Biochemist: How does a binder cover exposed hydrophobic side chains while accommodating the charged groups around them? That is the problem at this helical site on a rhodanese domain-containing protein from Actinomycetota.

The target sequence is: MGDIPQVPATELPDDFTDEPGRVLLDVREDDEWNAGHVRGALHIPLGEIPARLDEIDLDSELLVICHSSGRSMRVLQYLEQVGVDGSCVRGGMLAWLENEKPVQTGSGDSRSSDAGSSGDAK

The starting minibinder, 69 residues long, is: SLSSLFSPKLMENIRSAARADLRRGVKEKDPARPAELFYNIFAEDAPNITKADFVQEYVEEYKKIKAAQ

Here is the predicted structure of the unmutated complex.
Amino acid sequence: MGDIPQVPATELPDDFTDEPGRVLLDVREDDEWNAGHVRGALHIPLGEIPARLDEIDLDSELLVICHSSGRSMRVLQYLEQVGVDGSCVRGGMLAWLENEKPVQTGSGDSRSSDAGSSGDAK
Amino acid sequence: SLSSLFSPKLMENIRSAARADLRRGVKEKDPARPAELFYNIFAEDAPNITKADFVQEYVEEYKKIKAAQ
């Protein structure tokens, strides 16, 4: 188990819908996601990660976010062992909000890798 | 019994994960290894399930699904 890179929220775009080559994976529960999430993020609750690995575009740089960092680090440790590398968003959604970055509410807009990998719609 | 400790949601996640591991074949020769890491994801949310019991249940589901292919 190696070192997991950290990326501060301030270095990230406000919206991942059109972010080429990077996927933001939000591993929080549905109620947390619905209350406010990063636009264009891919939503897979932590417990569903092993089953839904194929939704993650492996050709993209993977960034993982949760409420703070605990769940993200555990997910990233699991992903490393199954051959998927990624980085943790330092401080999670707490840091995102503390830096006044925008959020979207509601259950929509979780997308698989298409928005971040090829530039084409499915 | 062990089955009473595993909620329906957790069992659904276990079965779905095992099916995906088999379908992908990605870097896992031994289902016990990813099961141990999967348990670590849930450790704080599953205080009544030991790592050994979780791994046993995951491996059993993995073997059932593999045998059905």

Structural biologist: The structures here are computed rather than measured, and every effect on binding is likewise a prediction.

Biochemist: The first step is A to Y at position 17, in the binder's helix 1, where alanine rests against target P50. Is the variant a stronger binder?

Structural biologist: No, it is predicted to be far weaker. It has no reliable bound arrangement, so there are no new contacts to read. Probably the space beside P50 fits a methyl group but not an aromatic ring. The starting design remains the incumbent, our best so far.

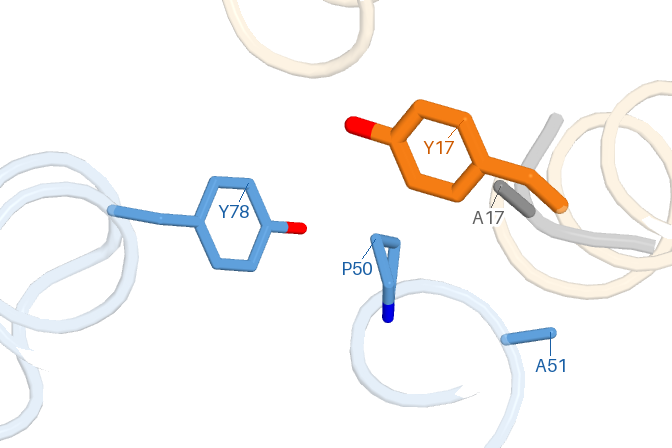
A to Y at position 17, with the old side chain gray, the new one orange, and target P50, A51 and Y78 blue. Throughout, dashed lines are the polar contacts of just the one model drawn; a bond that most other predictions lack is treated as absent in the text.

Biochemist: In helix 2, binder I41 contacts target L46 and Y78. Is I to L at position 41 an upgrade or a downgrade?

Structural biologist: A large predicted upgrade, making this the incumbent. Leucine keeps both contacts, adds target P50, R74 and V75, and makes a backbone hydrogen bond with R74. Binder R24 also gains a hydrogen bond to the P50 backbone. The two side chains are isomers, so shape is the likely reason: leucine branches farther from the backbone, which may seat it better, and it generally suits helices.

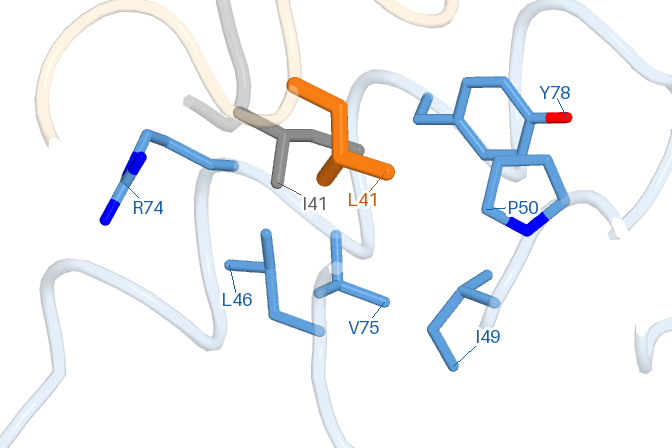
I to L at position 41, with target L46, P50, R74, V75 and Y78.

Biochemist: Next door, binder F42 now only grazes target L46 and R74. Does F to I at position 42 impair binding?

Structural biologist: No, it improves predicted binding and is carried forward. Isoleucine brushes target L46, G47 and R74, while binder A17 gains contact with target A51. The smaller side chain may let the helices settle differently, though such light contacts hardly explain the gain.

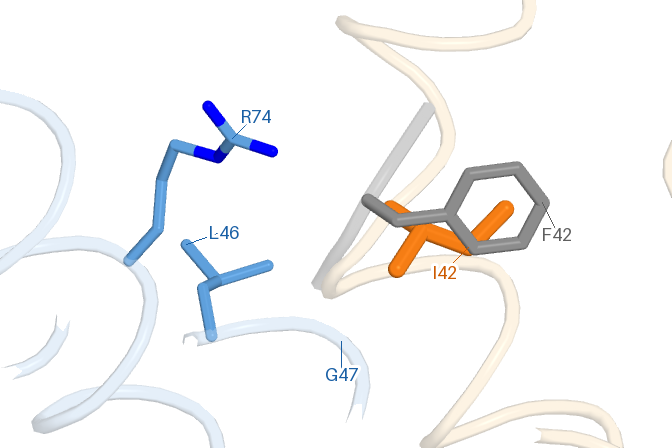
F to I at position 42, with target L46, G47 and R74.

Biochemist: Binder L37, in helix 2, lies against target Y78 and Q81. Does L to I at position 37 make a stronger binder?

Structural biologist: No, the prediction is equivalent, so L37 stays. Isoleucine meets the same partners, suggesting that this spot accepts either branching pattern.

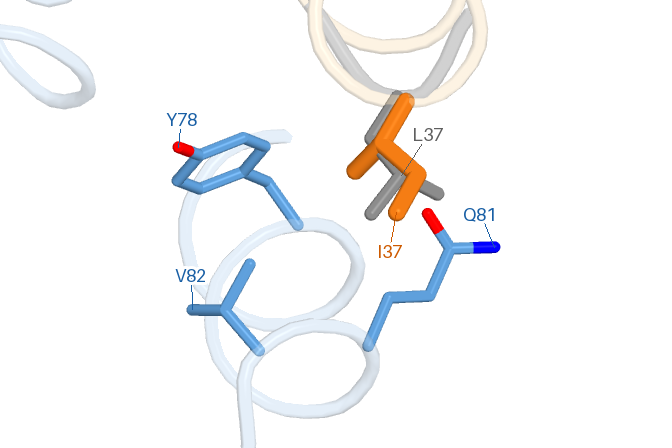
L to I at position 37, with target Y78, Q81 and V82.

Biochemist: The incumbent's R23, in helix 1, lightly touches target A51 and D54. Is R to K at position 23 an upgrade or a downgrade?

Structural biologist: Neither; a sideways move in the predictions, and R23 remains. Lysine keeps the positive charge but makes no lasting target contact. Arginine's hold was tenuous in this design, so there was probably little to lose.

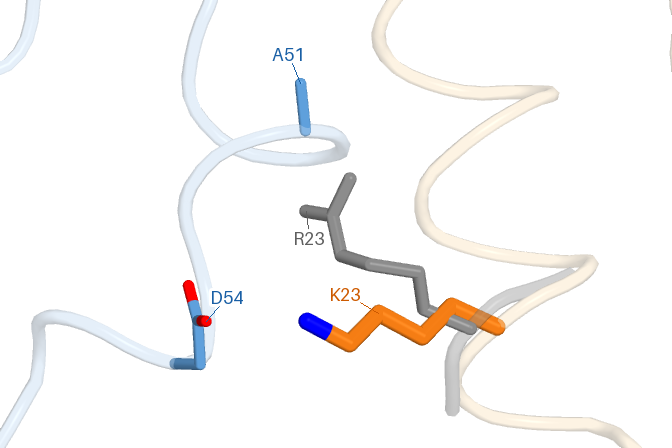
R to K at position 23, with target A51 and D54.

Biochemist: Binder L41 sits among target L46, P50, R74, V75 and Y78. Does L to F at position 41 impair binding?

Structural biologist: Yes, predicted binding is severely impaired, and leucine stays. The variant cannot be placed on the target with confidence. Phenylalanine is also hydrophobic, but its broad, rigid ring presumably overfills the space that leucine fits.

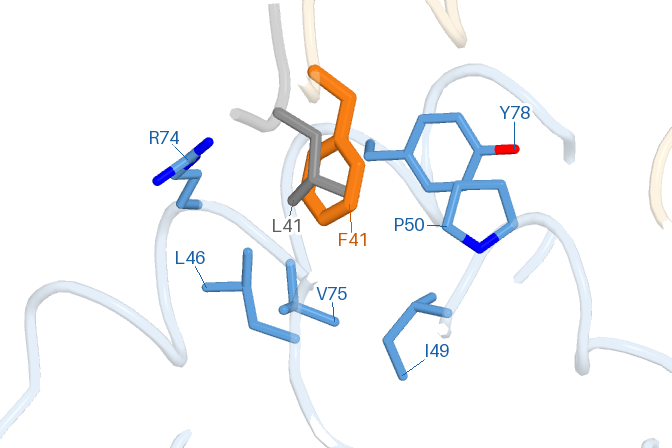
L to F at position 41, with target L46, P50, R74, V75 and Y78.

Biochemist: The next step is S to A at position 16, where the helix 1 serine skims target A51. Is this variant stronger than the incumbent?

Structural biologist: No, it is computed to be equivalent, and S16 is retained. Alanine skims A51 too, so the serine hydroxyl seems to contribute little.

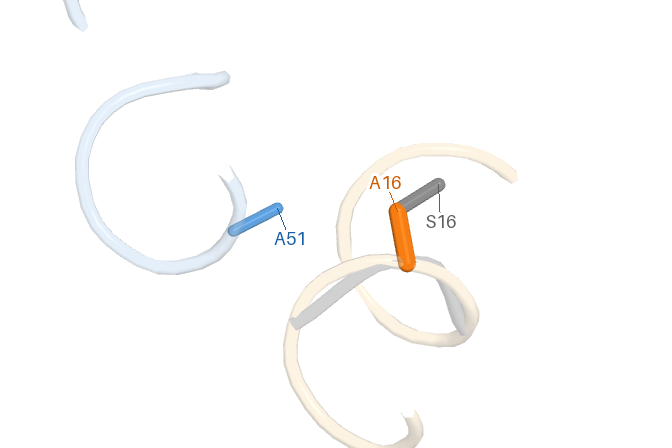
S to A at position 16, with target A51.

Biochemist: One turn along, binder A20 rests on target A51. Is A to Y at position 20 an upgrade or a downgrade?

Structural biologist: Neither, by prediction, so A20 stays. Tyrosine contacts target A51, L53 and D54 and hydrogen-bonds to D54. However, binder A17 loses its contact with A51, and binder R24 loses both its packing against L53 and its hydrogen bond to the target's P50 backbone. The gains and losses plausibly cancel.

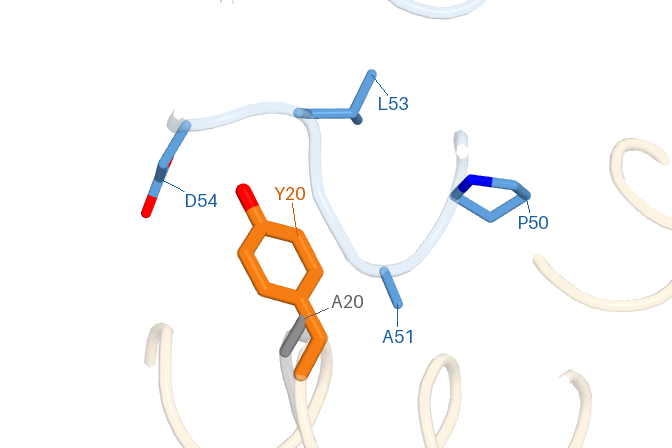
A to Y at position 20, with target P50, A51, L53 and D54.

Biochemist: Binder N13, in helix 1, lies against target G47 and hydrogen-bonds to its backbone. Does N to R at position 13 impair binding?

Structural biologist: No; modelled binding is left intact, and the incumbent stands. Arginine gives up the hydrogen bond, packs against target G47 and E48, and forms salt bridges with target E29 and E48. Binder K9 meanwhile switches from E48 to E29. Charge pairs must compete with water, so the new ones may only repay what is lost.

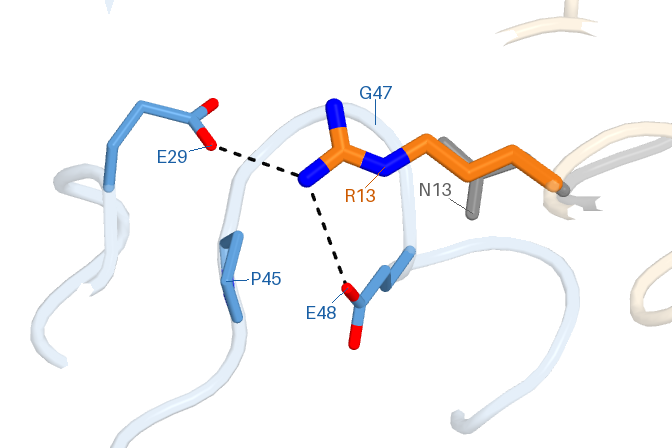
N to R at position 13, with target E29, G47 and E48.

Biochemist: Binder A46 sits in a loop, with no consistent target contact. Does A to L at position 46 give a stronger binder?

Structural biologist: No, an equivalent one in the predictions, so the substitution is set aside. Leucine finds no steady partner either, and binder N13 loses its packing against target G47. The added hydrophobic surface probably lies too far away to help.

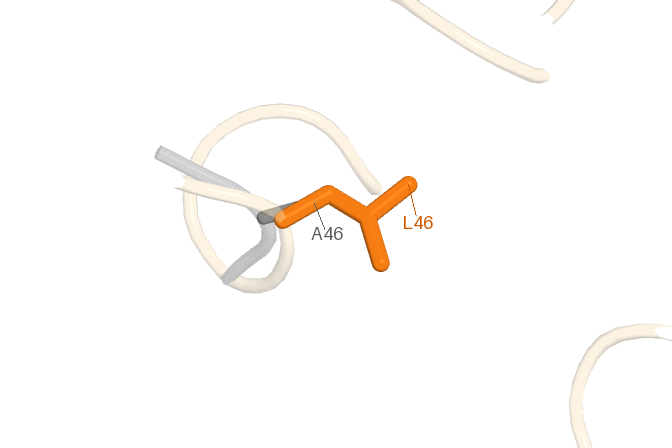
A to L at position 46, with no target residue near enough to show.

Biochemist: Back to binder L41, nestled among target L46, P50, R74, V75 and Y78. Is L to E at position 41 an upgrade or a downgrade?

Structural biologist: A large predicted downgrade, so L41 is kept. No dependable complex emerges. Although R74 offers a positive charge nearby, the surroundings are mostly nonpolar, and burying a carboxylate there is probably too costly.

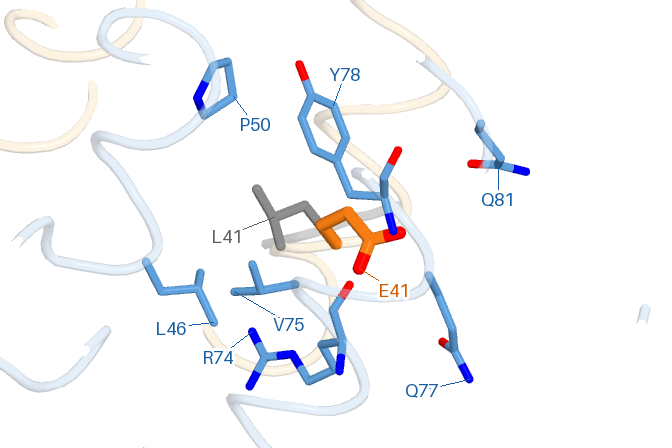
L to E at position 41, overlaid on the incumbent's pose, with target L46, P50, R74, V75 and Y78.

Biochemist: Binder P31, in helix 2, has no sustained contact with the target. Does P to I at position 31 impair binding?

Structural biologist: No, it improves computed binding, and this variant becomes the incumbent. Isoleucine makes no sustained contact either, and binder E44 loses its salt bridge to target R74, so the contacts do not explain the result. Replacing proline restores a backbone NH and might alter how helix 2 is presented.

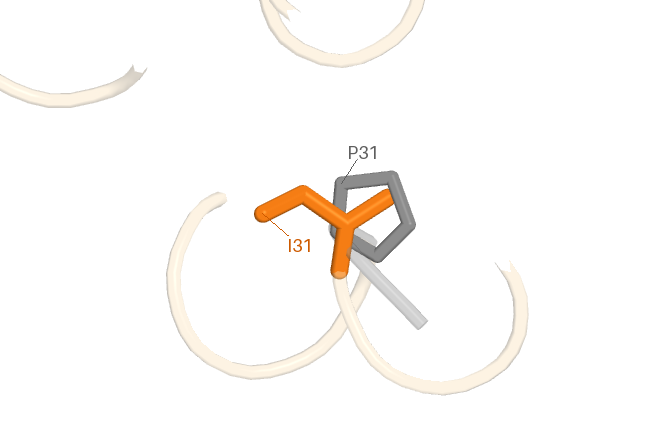
P to I at position 31, with no target residue near enough to show.

Biochemist: In this incumbent, N13 still touches target G47 and hydrogen-bonds to its backbone. Does N to R at position 13 make a stronger binder now?

Structural biologist: No, again the prediction is equivalent, and N13 remains. Arginine contacts target G47 and E48 and trades the hydrogen bond for salt bridges to target E29 and E48, while binder K9 shifts from E48 to E29. It looks like the same even exchange.

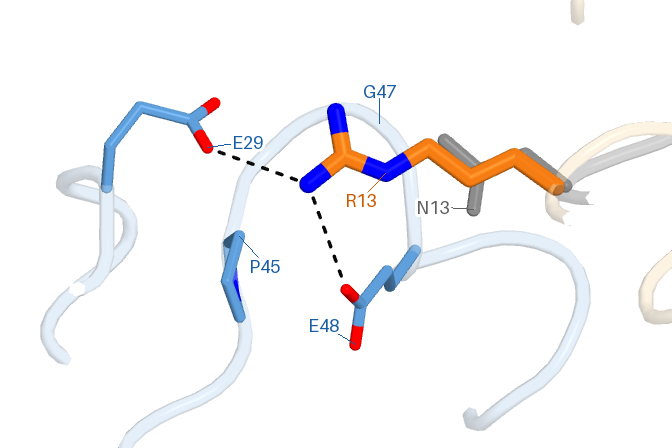
N to R at position 13, with target E29, P45, G47 and E48.

Biochemist: Binder I42 makes glancing contact with target L46, G47 and R74. Is I to V at position 42 an upgrade or a downgrade?

Structural biologist: Neither; this step is predicted to go sideways, and I42 stays. Valine, one carbon smaller, brushes the same residues. Given the earlier result with phenylalanine, this position seems to prefer a compact branched side chain to a ring.

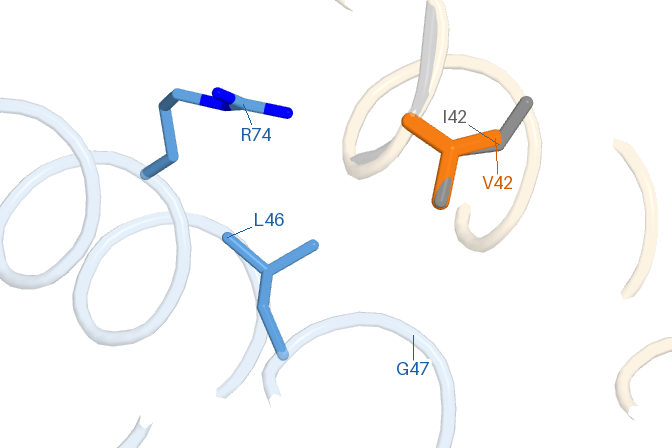
I to V at position 42, with target L46, G47 and R74.

Biochemist: Binder E44, in helix 2, now leans on target R74. Does E to D at position 44 impair binding?

Structural biologist: No; binding is expected to stay about the same, and E44 is retained. The shorter aspartate scarcely reaches R74, which suggests that close packing here matters little.

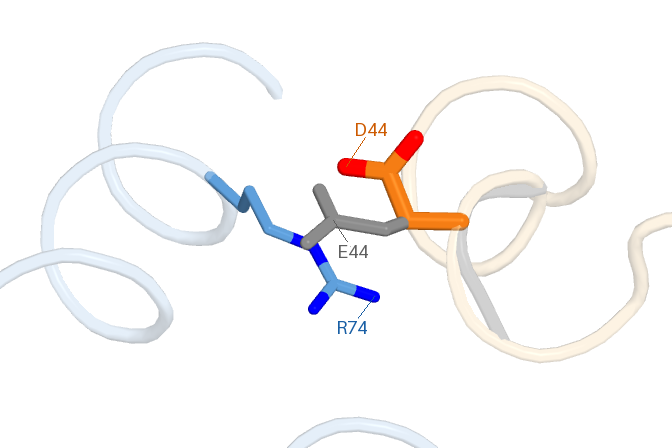
E to D at position 44, with target R74.

Biochemist: Binder S16 still just reaches target A51. Is the variant with S to L at position 16 stronger than the incumbent?

Structural biologist: No, it is modelled as equivalent, and serine stays. Leucine only grazes A51 as well, while binder K9 moves its salt bridge from target E48 to E29. Serine, alanine and leucine fare alike, probably because this position lies at the rim of the interface.

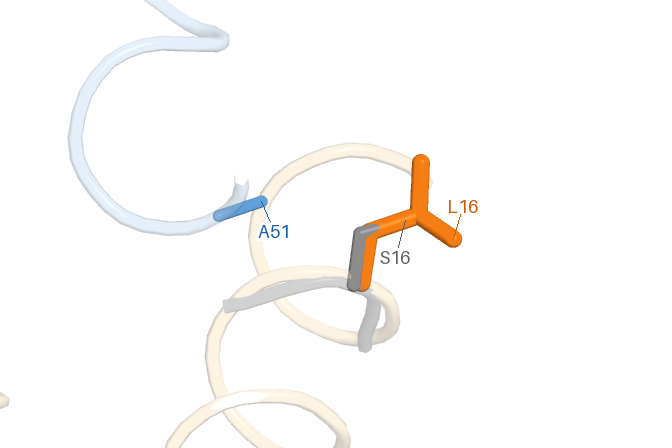
S to L at position 16, with target A51.

Biochemist: Which design ranks best overall?

Structural biologist: The one with three substitutions: I to L at position 41, F to I at position 42 and P to I at position 31. It is predicted to bind far better than the start, with a confidently modelled interface.

Its sequence is: SLSSLFSPKLMENIRSAARADLRRGVKEKDIARPAELFYNLIAEDAPNITKADFVQEYVEEYKKIKAAQ

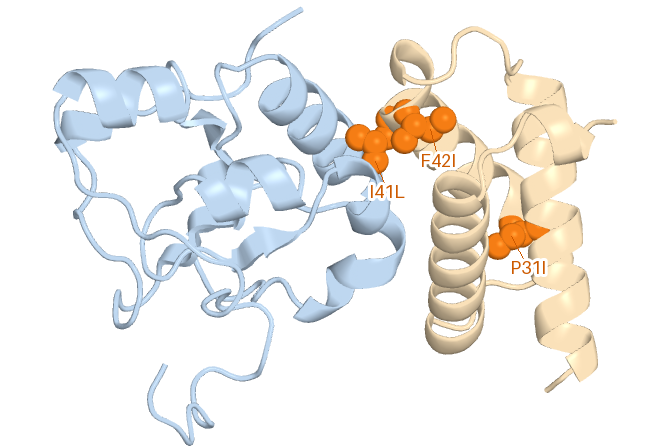
The whole final complex, with the target pale blue, the binder pale orange, and side chains that differ from the start as orange spheres.

Biochemist: So what does this target want from a binder?

Structural biologist: The predictions favor a closely fitted nonpolar center. Above all, that means leucine at binder position 41, against target L46, P50, R74, V75 and Y78, and a small residue, alanine, at 17, against P50 and A51. Binder F38 also covers P50, though no substitution tests it. Leucine or isoleucine serves at 37, and isoleucine or valine at 42. Isoleucine is favored over proline at 31, apparently for indirect reasons.

Polar contacts surround that center in the model. Binder K9 pairs with target E48, binder R23 and R24 with target D54, and binder D45 with target R74. Binder N13 and R24 hydrogen-bond to the target backbone at G47 and P50, respectively, and binder R33 to target Q81. The substitutions tried at binder positions 13, 16, 20, 23, 44 and 46 bring no predicted gain, even when they add contacts. What the predictions say to avoid is a poor fit at the center: tyrosine's bulk at 17 and, at 41, isoleucine's branching, phenylalanine's ring or glutamate's charge.